# Side-chain replacements in a minibinder against a sensory transduction regulator

The target is a sensory transduction regulator from Alphaproteobacteria, or possibly one domain of it. Its binding site combines loops, strands and helices, with aromatic side chains and prolines among charged residues.

Target sequence: MTAVSVEHAASTHNPLDILEEIVAANEWAFDRVNEEEMVVEITGRWCDYRLFFMWQSEVSAMQFSCQFDMKVPGPRRVSVSELLGEVNPKLWLGHFDVCPDQATPMFRQTTLLRGARGASSEQLEDLVDIALAECERFYPAFQFVIWGGKTAQEAVAAAILDTVGEA

The starting binder, a 66-residue helical protein: SEELNRVRREVIRALRRLFDRVYARPPGSGEHRRVDAAFEAGFAEFLRVAEDEEGLRRLLAAVEAV

Here is the predicted structure of the unmutated complex.
């Protein structure tokens, strides 16, 4: 049983219905797994990102994640944890984490909709845009740590002061 | 450009496959050392040519040959 009233949760429109229209209009590949789950694939500069949307109707919350096409091997787990500590305070929305099932870096955000009729299309579009922008900005930092063996501080400094390809 | 980004993604995928092979082998084996050296050289070259489409195409061919 959640700490939030079931009656309140039932009054909020499922945001995935609006999201499906947005995703279809953008011609992104997607799979509406069921009423409460959607997976979207969006091609970025570095990889094809997989975006997961989970509607928690009982508490009127939408859980979102955007996963990199990259895995964190055991020897890099501590360094990646340090990287999360360096990157996350710099974000104005959301946070990076590592997916426990696949050891994949991801951006995560949970949106609370209790007391609202649902999410607007603008809110959902902004969430996707912000997530992709942050993933694009910090993907090289994860490469530096995981592939290059750099420290978290070195990786973030490189990502903030430079974008890949600027000489 | 779309083509530069596409080739870059292909190089990243190929480097990921080499990286995964490094961690699939016991440290110290001859195959581990060979693939690890190829990965390190490939990633260093990637950082050098990340905005050079022809450089990326050459790197892709080299990495896929490992």
């Amino acid at each position: 049983m959640t700490a939030v009233s079931v009656e309140h949760a039932a009054s909020t429109h499922n945001p995935l219905d609006i999201l499906e229209e947005i995703v279809a209009a953008n011609e992104w590949a997607f799979d509406r797994v069921n009423e409460e789950e959607m997976v979207v694939e969006i091609t970025g500069r570095w990889c094809d990102y997989r975006l997961f949307f989970m509607w928690q109707s009982e508490v009127s919350a939408m859980q979102f994640s955007c996963q990199f096409d990259m895995k964190v091997p055991g020897p890099r787990r501590v360094s990646v944890s340090e990287l999360l500590g360096e990157v996350n305070p710099k974000l104005w929305l959301g946070h990076f984490d590592v997916c426990p099932d696949q050891a994949t870096p991801m951006f995560r955000q949970t949106t609370l909709l209790r007391g609202a009729r649902g999410a607007s299309s603008e809110q959902l579009e902004d969430l996707v845009d912000i997530a992709l922008a942050e993933c694009e900005r910090f993907y090289p930092a994860f490469q530096f740590v995981i592939w290059g063996g750099k420290t978290a501080q070195e990786a973030v400094a490189a990502a903030i002061l430079d974008t890949v390809g600027e000489a | 450009s779309e083509e530069l980004n596409r080739v870059r993604r292909e190089v990243i995928r190929a480097l990921r496959r080499l990286f995964d092979r490094v961690y699939a082998r016991p440290p110290g084996s001859g195959e581990h050392r060979r693939v690890d050296a190829a990965f390190e050289a490939g990633f260093a070259e990637f950082l050098r040519v990340a905005e050079d489409e022809e450089g990326l195409r050459r790197l892709l061919a080299a990495v896929e040959a490992v």

The binder's first helix meets target residues T43 to D48, D69, P73, P75, I146 and W147, while its second lies against Q143, F144, W147 and G148. All structures and binding changes come from a computational model's assessment of predicted interfaces, and none is measured. Each mutant is built from and compared with the incumbent, the best design so far.

## I12→W/E51→R

Binder I12 rests against target W46 and W147, and binder E51 forms a salt bridge with target R45. Replacing both is predicted to diminish binding greatly, and no reliable complex emerges. Tryptophan may crowd the target's rings and arginine may repel R45, but their effects cannot be separated.

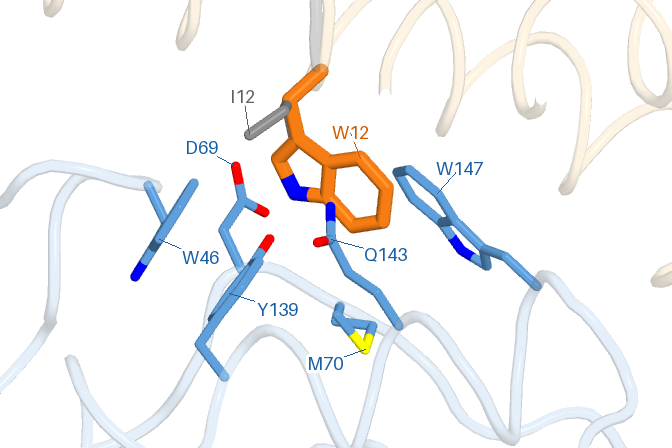
I12→W is overlaid on the earlier pose near target W46 and W147, with the old side chain gray, the new one orange and target residues blue. Each close-up shows one of several predicted models, with close polar atoms joined by dashes; the text goes by what most predictions agree on, which may be fewer bonds.

## I12→L/Y23→D

Here I12 changes together with binder Y23, which covers target P73 and P75. Predicted affinity falls steeply, leaving the binder's placement uncertain. Aspartate is probably a poor partner for nonpolar proline rings, though leucine's different branching may also contribute.

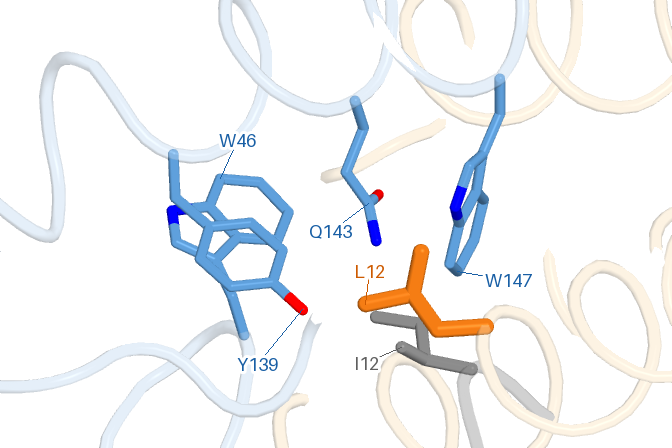
I12→L is shown with target W46, Y139, Q143 and W147.

## F46→Y

Binder F46, on the second helix, only grazes target Q143. Adding a hydroxyl is computed to be favorable, and this mutant becomes the incumbent. Y46 lightly brushes target W46 and Q143, while binder R9 gains contact with target R45. The hydroxyl may suit a partly polar edge, although such faint contacts explain little.

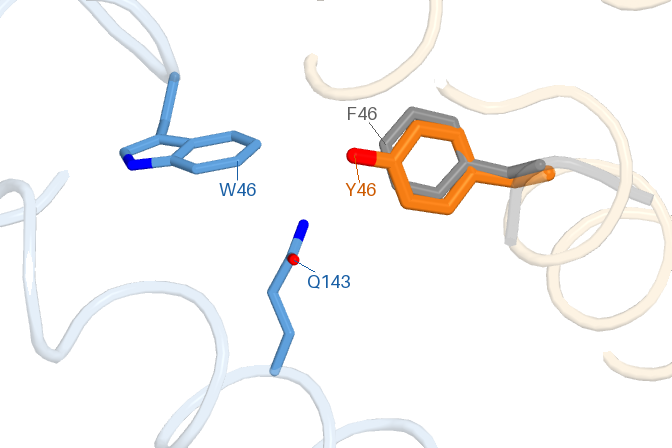
F46→Y appears beside target W46 and Q143.

## R16→Q/F43→Y/Y46→F/A50→K

Binder R16 forms a salt bridge with target D69 and touches W147, and binder F43 meets target Q143, W147 and G148. The binder's Y46 is peripheral, and its A50 has no steady partner. Predicted affinity rises, so all four replacements are carried forward.

Q16 retains only the W147 contact, and positions 43 and 46 keep their partners. K50 forms a salt bridge with target D162, and binder R8 hydrogen-bonds to the backbone of target R45, while binder R9 and I12 lose R45 and W147, respectively. The new charge pair plausibly helps, but no replacement is isolated.

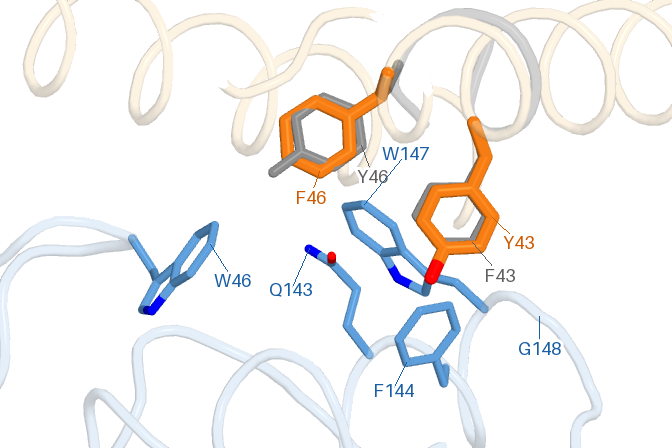
F43→Y/Y46→F is shown with target W46, Q143, W147 and G148.

## I12→T/R13→H/L15→V/Y23→V

Binder I12, L15 and Y23 touch target W46, W147 and the two prolines, respectively, while binder R13 pairs with target D48. The combination is computed to be strongly unfavorable. H13 loses the salt bridge, V23 reaches only P73, and T12 shifts to W147, which V15 still touches. Shorter side chains probably cover the site less fully, despite a new hydrogen bond from binder Q16 to W147.

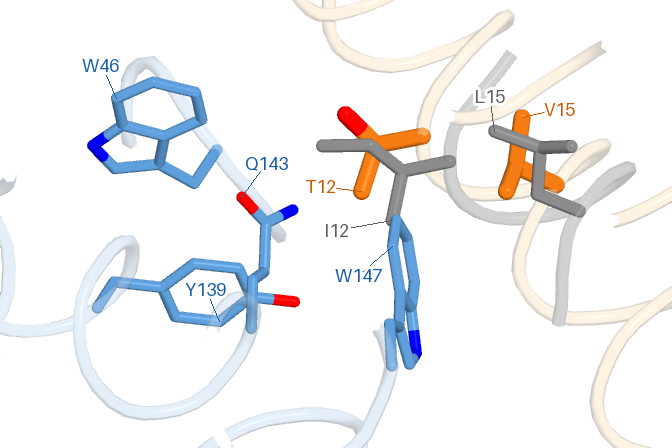
I12→T/L15→V appears with target W46, Y139, Q143 and W147.

## R8→K/R9→K/Q16→R/Y23→F

Binder R8 and R9 lie along the target's T43 to C47 segment and hydrogen-bond to its backbone. Binder Q16 touches target W147, and Y23 covers the prolines. Predicted affinity is far lower, with no dependable bound arrangement. Lysine preserves charge but lacks arginine's flat, hydrogen-bonding guanidinium group, one possible cause among the four changes.

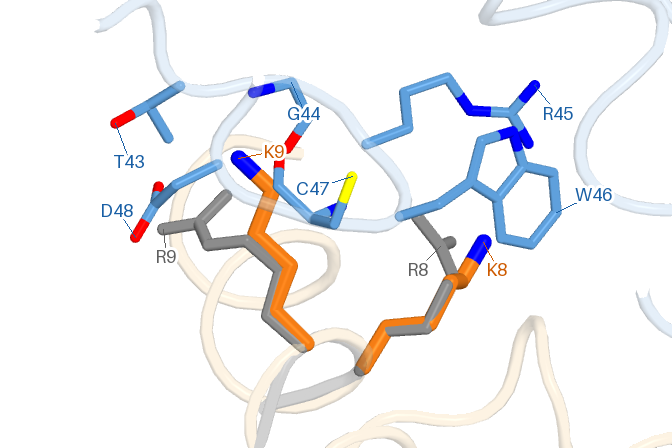
R8→K/R9→K is overlaid on the earlier pose beside target T43 to D48.

## R13→W

Binder R13 makes a salt bridge with target D48. Tryptophan here is predicted to diminish binding. W13 instead hydrogen-bonds to target D69, and binder K50 gains contact with target W46, but these apparently do not repay the lost charge pair.

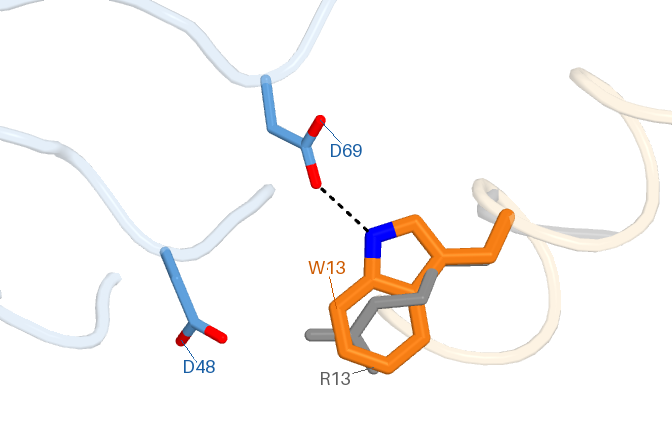
R13→W is shown with target D48 and D69.

## Q16→K/D36→N

Binder Q16 lies against target W147, whereas binder D36 has no lasting target contact. Predicted affinity falls. K16 touches target D69 and W147, and N36 remains unengaged. Target R45 loses both its hydrogen bond with binder R8 and its salt bridge with binder E51, so the cost may arise away from the replaced residues.

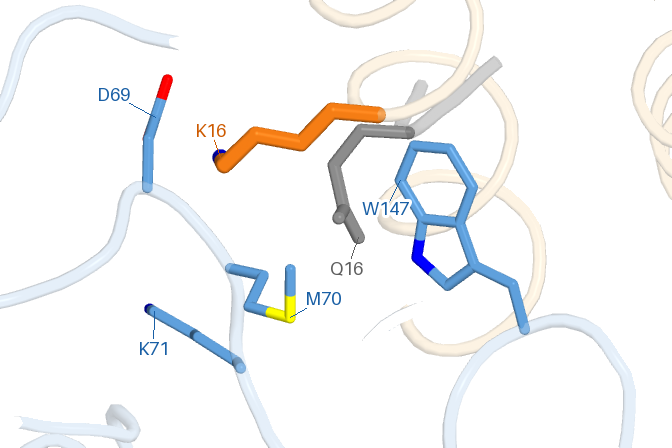
Q16→K appears near target D69, M70, K71 and W147.

## R9→G

Binder R9 contacts target T43, W46 and C47 and hydrogen-bonds to the backbone of G44. Removing its side chain is computed to be highly unfavorable, and the binder can no longer be placed reliably. R9 probably anchors this loop, although glycine may also destabilize the binder's helix.

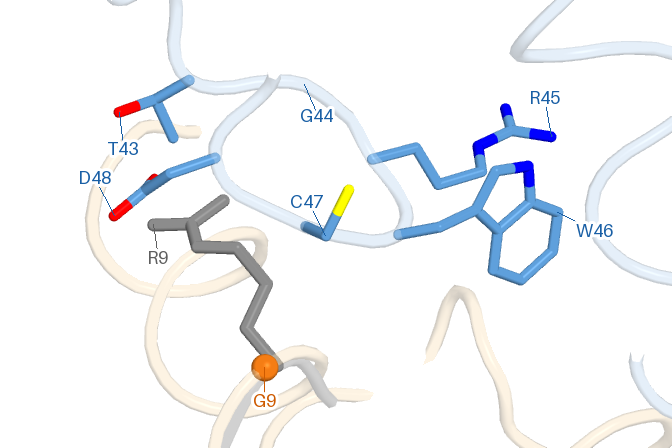
R9→G is shown beside target T43 to D48.

## Y43→F/F46→Y

Binder Y43 sits against target Q143, W147 and G148, while binder F46 skims target W46 and Q143. Moving the hydroxyl between these positions is predicted to boost binding, giving a new incumbent. Both rings keep their partners. Binder I12 adds target Y139 and W147, while binder R8 loses its backbone hydrogen bond. Closer nonpolar packing may be responsible, and the result agrees with that of F46→Y alone.

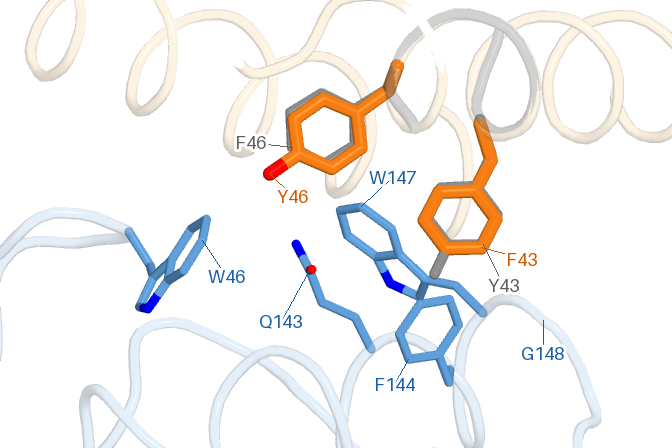
Y43→F/F46→Y appears with target W46, Q143, W147 and G148.

## F39→Y

Binder F39 leans on target W147. With tyrosine here, predicted affinity is much lower. Y39 keeps that contact and hydrogen-bonds to the W147 backbone, but binder I12 loses target Y139. Accommodating the hydroxyl may cost more in desolvation and disturbed packing than the bond returns.

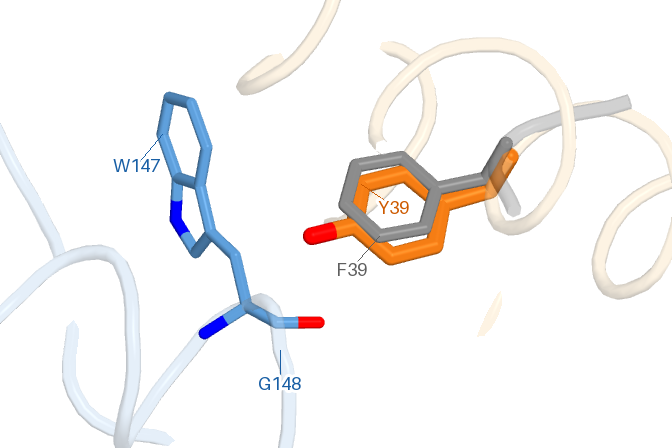
F39→Y is shown beside target W147 and G148.

## R8→Y/R9→L/Q16→F/F43→V

Binder R8 and R9 engage the target loop around W46, and binder Q16 and F43 both touch target W147. These replacements are predicted to diminish binding severely, with no trustworthy geometry to inspect. Losing R9 is a plausible cause, given the glycine mutant, but valine also removes an aromatic surface.

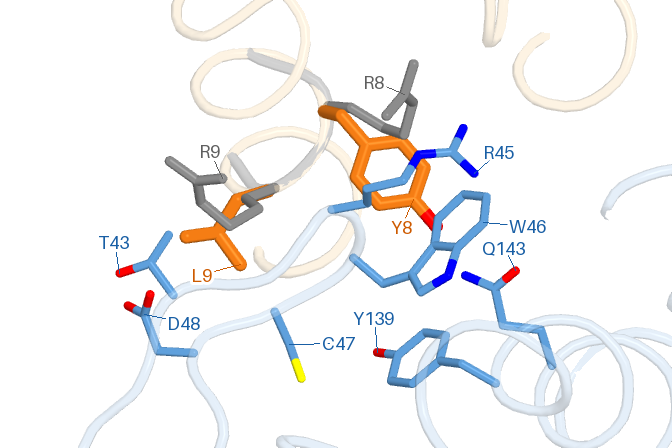
R8→Y/R9→L is overlaid on the earlier pose near target T43, R45, W46 and C47.

## N5→D

Binder N5 rests on target R45. Aspartate is computed to be unfavorable, and D5 makes only glancing contact with R45 despite their opposite charges. The neutral amide may simply fit better, since a nearby charge does not guarantee a salt bridge.

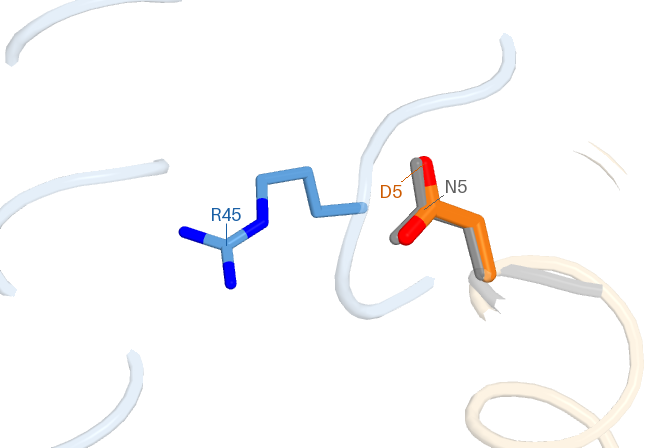
N5→D appears beside target R45.

## R8→E/F19→L/Y23→W/F43→V

Binder F19 spans target P73, I146 and W147, and binder Y23 now supplements its proline contacts with a hydrogen bond to target R76. Binder R8 touches target W46, and F43 meets the surface around W147. Predicted affinity falls sharply, and the binding mode is unresolved. Reshaping three aromatic positions may spoil the fit, though the charge reversal could also matter.

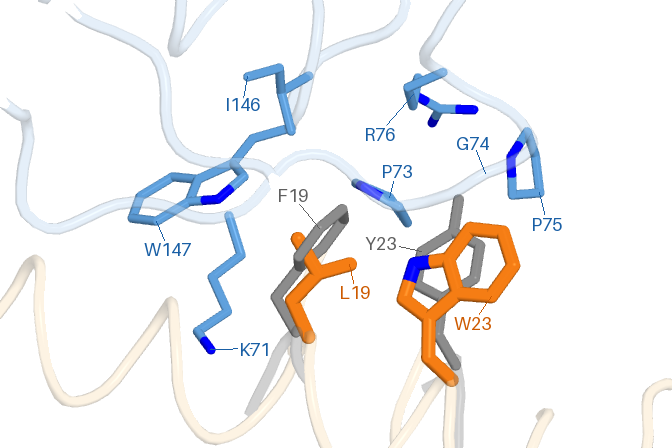
F19→L/Y23→W is overlaid on the earlier pose near target P73, P75, R76, I146 and W147.

## L15→I/G28→D/K50→E/E51→D

Binder L15 touches target W147, and binder G28 has no steady partner. Binder K50 pairs with target D162, while binder E51 lies near the like-charged target E166. The set is computed to be very unfavorable and yields no credible complex. E50 may turn attraction to D162 into repulsion, but its share of the loss is unknown.

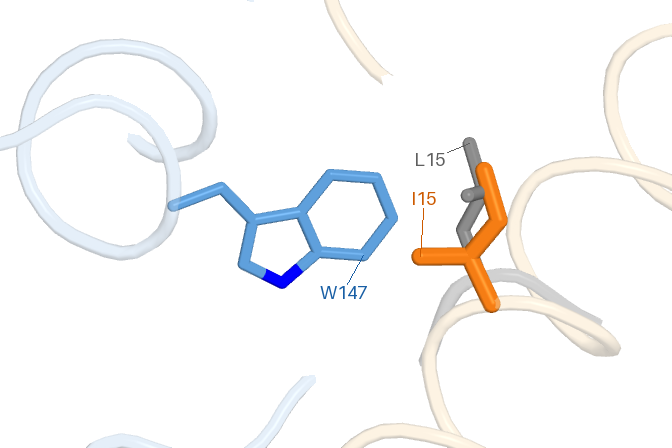
L15→I is overlaid on the earlier pose beside target W147.

## N5→R/Q16→E/F19→M/F43→M

Binder N5 contacts target R45, and binder Q16, F19 and F43 gather around target W147. Predicted affinity is far lower, and the new contacts cannot be assigned. R5 and E16 may be repelled by target R45 and D69, respectively, while flexible methionines may substitute poorly for flat rings.

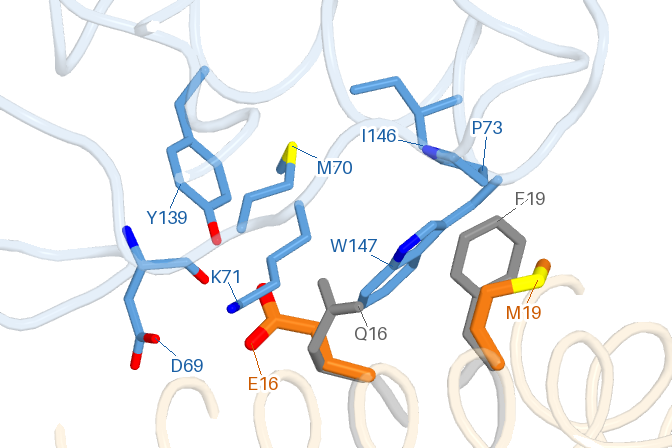
Q16→E/F19→M is overlaid on the earlier pose near target D69, P73, I146 and W147.

## R16→Q/F46→Y/A50→K in context

The best design overall is the Y43→F/F46→Y mutant. It differs from the start by R16→Q/F46→Y/A50→K, with much higher predicted affinity and a confidently modelled interface.

Final sequence: SEELNRVRREVIRALQRLFDRVYARPPGSGEHRRVDAAFEAGFAEYLRVKEDEEGLRRLLAAVEAV

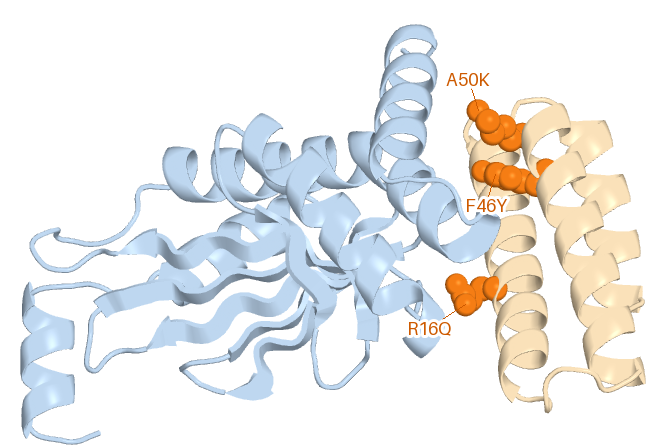
The whole final complex shows the target in pale blue and the binder in pale orange, with side chains that differ from the start as orange spheres.

The predictions favor a binder that surrounds target W147 with nonpolar side chains: aliphatic I12 and L15, and aromatic F19, F39 and F43, with Y23 covering the nearby prolines. Most of these are varied only in combination. Single replacements support binder R9 at the target's W46 loop, R13 opposite target D48, neutral N5 beside target R45, and tyrosine at binder position 46. Binder Q16 and K50, the latter reaching target D162, are favored as a pair.

The predictions disfavor a hydroxyl on binder F39, an acid at position 5, and loss of the arginine at 9 or 13. They also argue against reshaping several nonpolar contacts at once, even where a new hydrogen bond results.